Substitutions in an antibody Fv against a Clostridiaceae nuclease domain

The target is a Phage-Barnase-EndoU-ColicinE5/D-RelE like nuclease 3 domain-containing protein from Clostridiaceae, and the sequence used here may be just one domain of it.

Target sequence: MKGYIRVGKIHSKVARLAGFNANGDVFASPGVYKHIRKRHFKQLGQNAIDNMTAIMKSILSSPDFIGHDPEKGATSIELVKKAGPFILLALEVDTENNYIYVASLYPLTEGKICSRLHSGRLIPLTSISEFKHLEKKIL

The site takes in a helix running from about Glu110 to Ser119, the loop and strand that follow it, a further helical stretch toward the C-terminus, and neighboring segments around Ala18, Ile66 to Glu71, and Lys82 to Phe86. The binder is an antibody Fv, made of a heavy and a light variable domain.

Starting design: VH: QVQLQQSGAELMKPGASVKISCKATGYTFTNDLFEWVKQRPGHGLEWIGEILQGVNLTNYNEKFKGKATFTADTSSNTAYMQLSSLTSEDSAVYYCARRVYFGFGAMLYWGQGTSVTVSS VL: DIKMTQSPSSMYASLGERVTITCKASQDVKDHVSWFQQKPGKSPKTLIYRTSYLADGVPSRFSGSGSGQDYSLTISSLEYEDMGIYYCLQSYSMPSTFGSGTKLEIK

The two are predicted to dock like this:
Amino acid sequence: MKGYIRVGKIHSKVARLAGFNANGDVFASPGVYKHIRKRHFKQLGQNAIDNMTAIMKSILSSPDFIGHDPEKGATSIELVKKAGPFILLALEVDTENNYIYVASLYPLTEGKICSRLHSGRLIPLTSISEFKHLEKKIL
Amino acid sequence: QVQLQQSGAELMKPGASVKISCKATGYTFTNDLFEWVKQRPGHGLEWIGEILQGVNLTNYNEKFKGKATFTADTSSNTAYMQLSSLTSEDSAVYYCARRVYFGFGAMLYWGQGTSVTVSS
Amino acid sequence: DIKMTQSPSSMYASLGERVTITCKASQDVKDHVSWFQQKPGKSPKTLIYRTSYLADGVPSRFSGSGSGQDYSLTISSLEYEDMGIYYCLQSYSMPSTFGSGTKLEIK
């Protein structure tokens, strides 16, 4: 697709842990950059807006927390990284065209991080080796 | 196996402060939610709050804001709760519990409890 | 705060009986309900997490069920070692809140 940027990958083990029904490459469309700027500029600020692709890539390579939107279930995965603020990268699968795309990027308050960890909407992560251990116990 | 070892019983005077420790042992020691629970005889169990150890985020039950303060030491895998300005109402058994995640389920593993007695 | 209304507050049952303890949440807690057993002088012990998952080392006579606002703990065949106080806990919304407990005694 013209203008689409590959920003990273969801590995099958991460997908299974999150209950996400897809794995593989993740793409950001030109439209999602416009959406993020329109909806989240006030909360993100200019520096984050100017560096959205780098932020998406950073979150995908080394997230601190994972989860999903309970309203969307298995077609969504959420990745969160602490990089000063806590920043959430929302991903979804396009079931018609069979690819993973960036749905949004926005910060979470410390209060929301705590409440989502408390409810289990988000779970903490530390490393790929801990993913392997958790997968073995869960799956 | 996750195990939590709490510090020993404390006899305290009114107005003093006490610090209770909760040392975790097991496979995963970072980025854990440590929960704190109060139990007085006849009053059941009350959730005090929690700390996410790896990033030191805290969340307090509004009832205990100003009374309880959580800290953690990642190098020793130990969470702490300090209770300030002790009164007789603070006399209780205090539990720590560790939230361990299994997918999007979480199980609590409990410490043995720490008895705090505030003398009149 | 979400209120967990636990019932009964106490009960007597005979060995081998099926026992059911219930908790009703004041709002939907999305299956984030745990059940604990506490024996005199001991810390709570997790029996069930996330509504229906049996904790390691807990006998299979224990089971949990429910959804939305209504949750239950069942002991299929009561044994002497099951005496104690049982608590539910919701962990969906902060603050986490416990039920008031159910004292289970053997006739």

All structures and outcomes described here are computational predictions, and none comes from an assay. Binder residues carry the prefix H: or L: for their chain and are numbered sequentially along it, without an antibody numbering scheme. Residues with no prefix belong to the target. Each variant makes one substitution in the working design, meaning the best design so far, and is compared with it.

Variant 1. H:F102H, in CDR-H3, is predicted to be harmless, though it brings no gain. H:Phe102 only grazes Lys137 and Ile138 at the target's C-terminal end, and the histidine makes no lasting contact. A smaller, more polar ring probably costs little because it keeps a flat, aromatic shape and has so little contact to lose. The working design keeps phenylalanine.

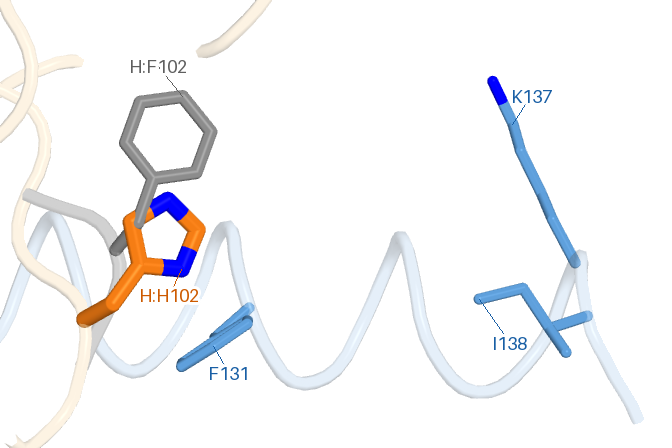
H:F102H beside Phe131, Lys137 and Ile138, with the old side chain in gray, the new one in orange and the target's residues in blue. Only one of the repeated predictions is pictured each time, with dashes for its possible hydrogen bonds; the text counts only contacts that most of the models share.

Variant 2. H:R99T, also in CDR-H3, is computed to be unfavorable. H:Arg99 brushes Leu117 and His118 on the helix, while the threonine variant cannot be placed on the target with confidence. Any explanation is therefore tentative, but a short, polar side chain may fail to fill the space that arginine's long aliphatic stem occupies. The substitution is dropped.

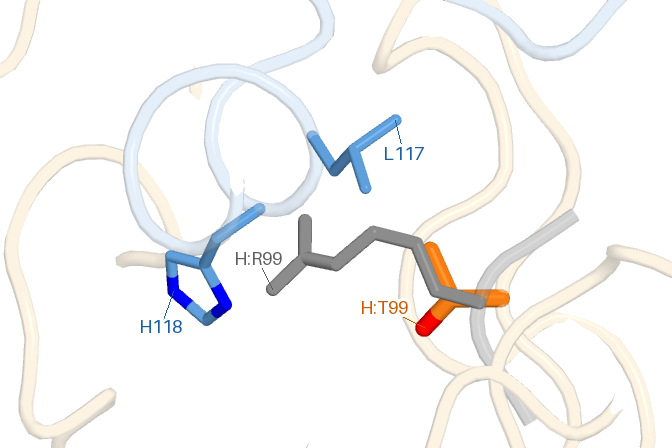
H:R99T with Leu117 and His118 of the target.

Variant 3. L:S96T, in CDR-L3, comes out neutral in the prediction. L:Ser96 hydrogen-bonds to His118. Threonine also has a hydroxyl and could in principle do the same, but its modelled pose is too uncertain to show whether the bond survives the added methyl group. Serine stays.

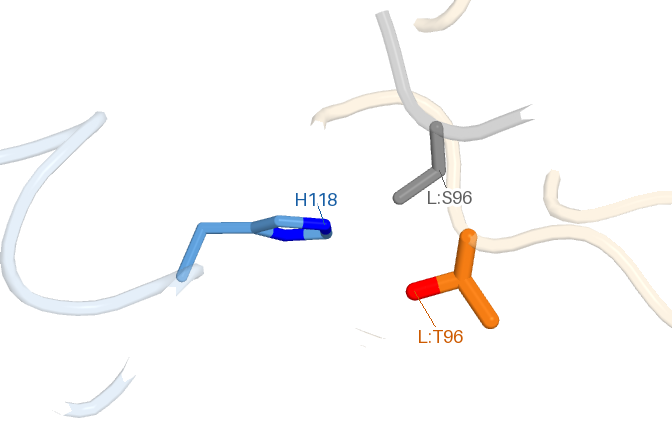
L:S96T next to the target's His118.

Variant 4. H:N31A, in CDR-H1, is predicted to be harmful. H:Asn31 rests against Thr126, and with alanine no reliable binding arrangement emerges. Removing the amide may cost that contact or some support for the loop's shape, and the model cannot distinguish the two. Asparagine is retained.

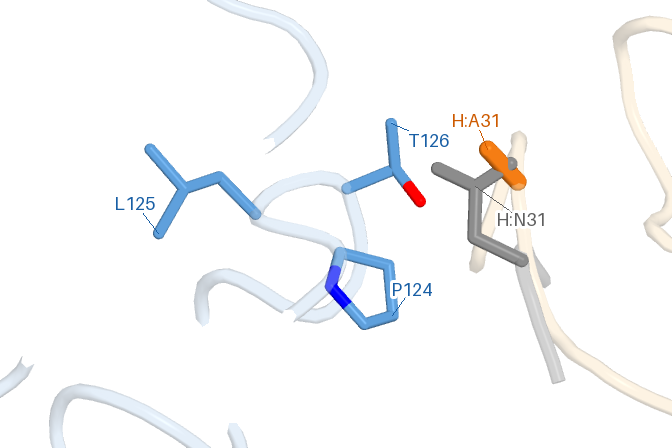
H:N31A with Pro124, Leu125 and Thr126.

Variant 5. H:Y101N, in CDR-H3, is computed to be unfavorable. H:Tyr101 hydrogen-bonds to the backbone of Leu117 and lies against Ile123 and Pro124. The asparagine variant has no trustworthy pose. Asparagine can form hydrogen bonds, but it is probably too short to reach the same backbone partner, and it has no ring to lay on the nonpolar strand. The working design is unchanged.

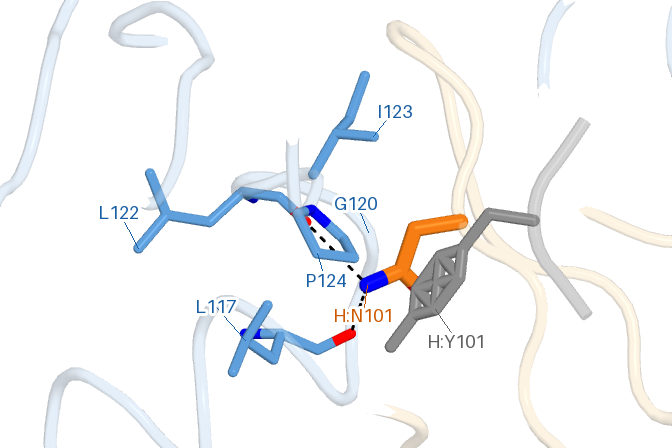
H:Y101N among Leu117, Gly120, Leu122, Ile123 and Pro124.

Variant 6. H:Y27R, in CDR-H1, is predicted to make no real difference. H:Tyr27 sits against His133, whereas the arginine sits against Ser129. Exchanging an aromatic side chain for a charged one with so little effect suggests a tolerant position at the rim, where one contact can stand in for another. It is not carried forward.

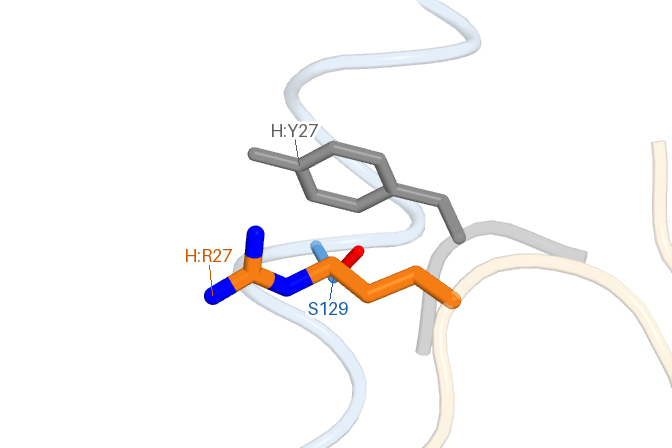
H:Y27R near Ser129, with the old binder laid onto the new pose.

Variant 7. H:R99I, in CDR-H3, is computed to be favorable. Where arginine only skims Leu117 and His118, isoleucine packs against His118. Other contacts appear as well: H:Leu33 meets His118, H:Phe29 meets Ser127, and L:His32 settles against Ser119.

Threonine also removes the charge and is also branched at the beta carbon, yet it fares worse than arginine. The likely advantage of isoleucine is thus its nonpolar bulk, which can fit snugly against a histidine ring. H:R99I enters the working design.

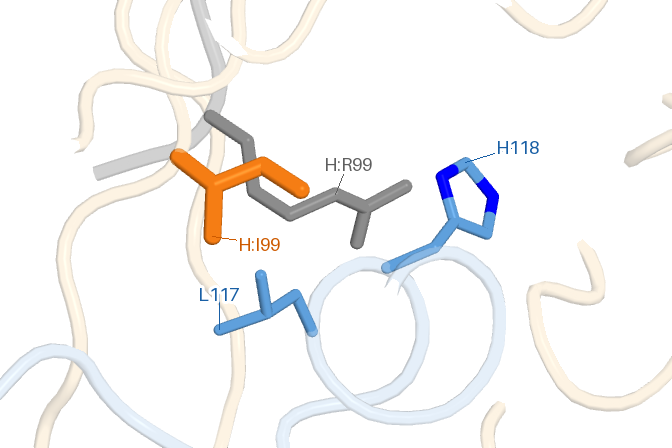
H:R99I with Leu117 and His118.

Variant 8. H:Y101I, in CDR-H3, is predicted to be very harmful. In the current working design, H:Tyr101 keeps its hydrogen bond to the Leu117 backbone and packs against Leu117, Gly120, Ile123 and Pro124. With isoleucine, the model no longer settles on a convincing complex. Hydrophobicity alone appears insufficient here, since isoleucine offers neither a flat ring nor a polar tip. Tyrosine is kept.

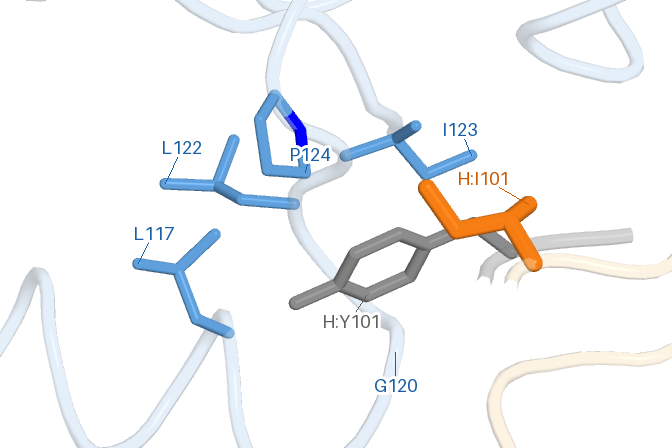
H:Y101I with Leu117, Gly120, Leu122, Ile123 and Pro124.

Variant 9. L:M94A, in CDR-L3, is predicted to be helpful. L:Met94 lies against His118, and the alanine has no persistent target contact, so the position's own contacts do not explain the gain. Elsewhere, H:Glu35 comes to pack against His118, and the backbone of L:Tyr92 forms a hydrogen bond to Ser115. One possibility is that removing a long, flexible side chain lets the helix seat better between the two chains. The working design takes on L:M94A.

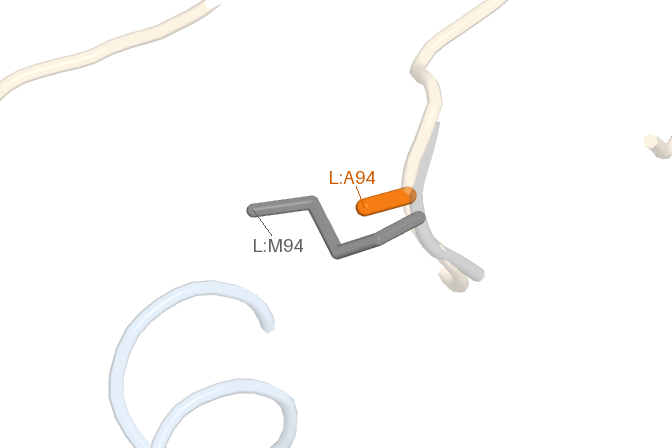
L:M94A with the old binder laid onto the new pose, where no target residue is close enough to be drawn.

Variant 10. L:H32Y, in CDR-L1, is computed to be favorable. L:His32 packs only against Ser119, while the tyrosine reaches Pro70 and Arg121 too. Aromatic rings pair well with proline rings and arginine side chains, and the larger residue plausibly bridges these two target loops.

Nearby, L:Lys30 gains a contact with Pro70 and a salt bridge to Glu71, and H:Phe104 gains a contact with Ile66. The new pose gives up a contact between H:Asn31 and Phe65, along with the L:Tyr92 backbone bond to Ser115, so that bond seems dispensable. L:H32Y is carried forward.

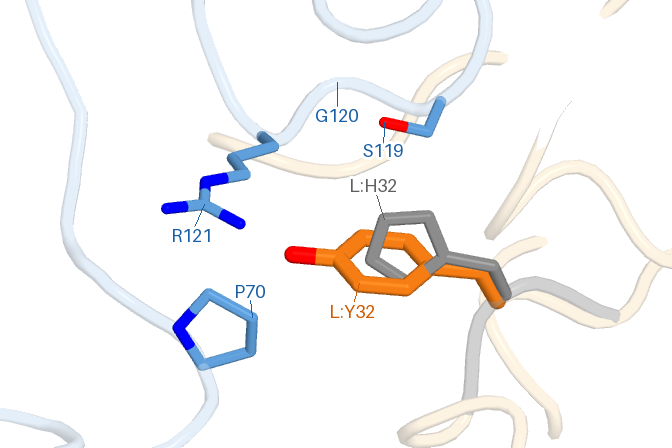
L:H32Y with Pro70, Ser119, Gly120 and Arg121, the old binder laid onto the new pose.

Variant 11. For H:F104L, in CDR-H3, the predicted effect is harmful. H:Phe104 covers Ala18, Ile66, Gly67 and Ile123, and leucine holds on to Ala18 alone. Both residues are hydrophobic, so the difference probably lies in size and shape. Glycine and alanine leave a shallow surface that a broad ring can span better than a shorter, branched chain. Phenylalanine remains.

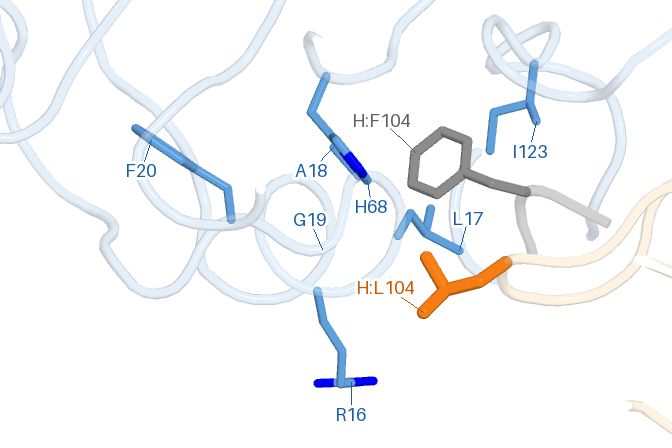
H:F104L with Ala18, His68, Ile123 and neighboring target residues.

Variant 12. H:F102L, in CDR-H3, is computed to be unfavorable. In the working design, H:Phe102 now packs against His133, whereas leucine makes only glancing contact with Phe131 and Leu134. H:Thr30 picks up packing with Thr126 and both backbone and side-chain hydrogen bonds to Glu130, but the variant still falls behind. Together with the tolerated histidine, this suggests a preference for a ring, although histidine was tried in an earlier design that lacked this His133 contact. The substitution is set aside.

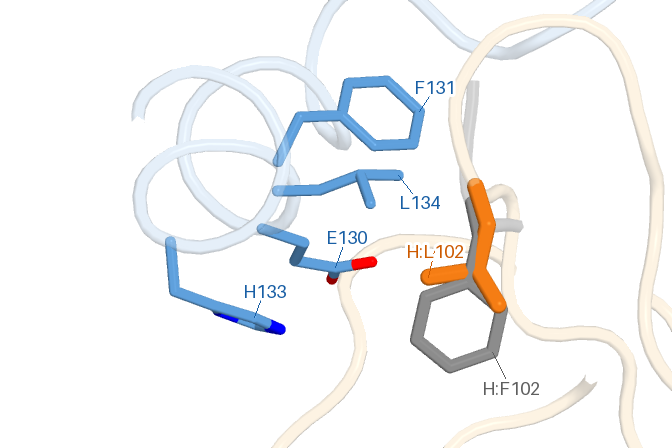
H:F102L with Glu130, Phe131, His133 and Leu134.

Variant 13. H:Y101F, in CDR-H3, is computed to be strongly unfavorable. H:Tyr101 combines its bond to the Leu117 backbone with packing against Leu117, Gly120, Ile123 and Pro124, and the phenylalanine variant yields no dependable pose. Only the hydroxyl is removed, which points to the hydrogen bond as a key part of tyrosine's role. Taken with asparagine and isoleucine, the inference is that this position needs a hydroxyl held at the far end of a ring. The working design keeps its tyrosine.

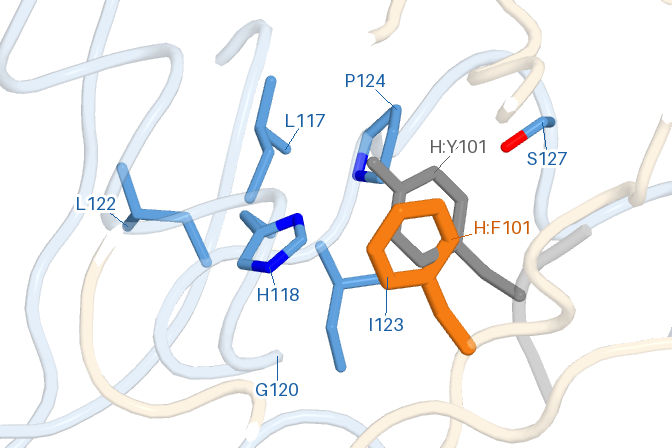
H:Y101F with Leu117, His118, Gly120, Ile123, Pro124 and nearby target residues.

Variant 14. L:Y32S, in CDR-L1, is predicted to be severely harmful. L:Tyr32 spans Pro70, Ser119 and Arg121, while serine scarcely reaches Ser119. Packing is also lost between L:Lys30 and Pro70, H:Phe104 and Ile66, and H:Asn59 and Cys114.

The heavy chain gains a hydrogen bond from H:Glu50 to His118, a contact from H:Leu52 to Phe65 and a salt bridge from H:Arg98 to Glu130, but these do not compensate. Serine keeps a hydroxyl, so the ring's size and reach probably matter most, consistent with tyrosine also outdoing histidine. L:Tyr32 stays.

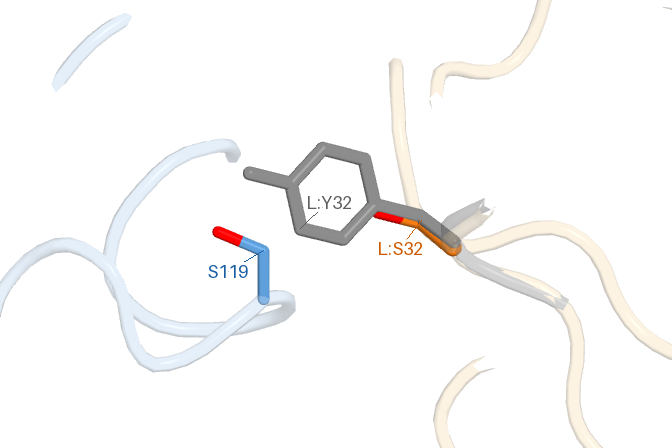
L:Y32S near Ser119, with the old binder laid onto the new pose.

The best design overall is the one reached in variant 10, carrying H:R99I, L:M94A and L:H32Y. It is predicted to bind far better than the starting design, and its interface is modelled with confidence.

Final design: VH: QVQLQQSGAELMKPGASVKISCKATGYTFTNDLFEWVKQRPGHGLEWIGEILQGVNLTNYNEKFKGKATFTADTSSNTAYMQLSSLTSEDSAVYYCARIVYFGFGAMLYWGQGTSVTVSS VL: DIKMTQSPSSMYASLGERVTITCKASQDVKDYVSWFQQKPGKSPKTLIYRTSYLADGVPSRFSGSGSGQDYSLTISSLEYEDMGIYYCLQSYSAPSTFGSGTKLEIK

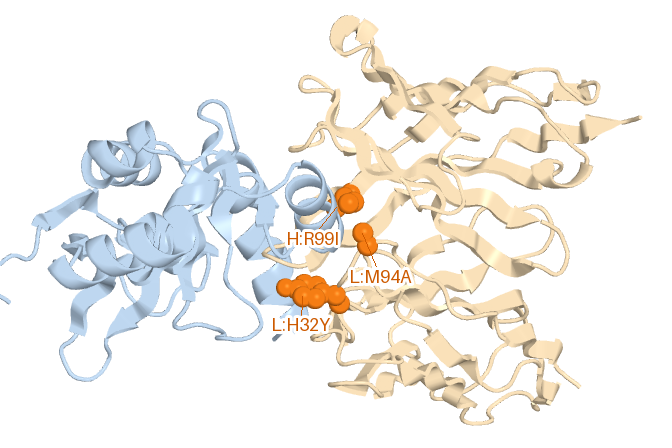
The whole final complex, with the target in pale blue, the binder in pale orange and the side chains that differ from the start as orange spheres.

The predictions favor a binder that closes around His118 from both chains. In the final model, H:Leu33, H:Glu35, H:Ile99 and L:Ser91 pack against it, and L:Ser96 supplies a hydrogen bond. A medium-sized nonpolar side chain at H:99 does better than arginine or threonine, and alanine at L:94 does better than methionine. CDR-H2 adds contacts along the same helix and with Lys82 and Phe86, but none of its residues was varied.

Around this center, the target appears to want aromatic rings. The predictions favor tyrosine at H:101 to bond to the Leu117 backbone and cover Ile123 and Pro124, and tyrosine at L:32 to span Pro70, Ser119 and Arg121. They favor phenylalanine at H:104 over Ala18, Ile66, Gly67 and Ile123, and more tentatively a ring at H:102 beside His133. Asparagine is worth keeping at H:31, while H:27 tolerates arginine and L:96 tolerates threonine.

The changes predicted to cost most are replacing H:Tyr101, even with phenylalanine, and shrinking L:Tyr32 to serine. Leucine is a poor stand-in for either CDR-H3 phenylalanine tested, and in these models new polar contacts with Glu130 do not make up for lost aromatic packing.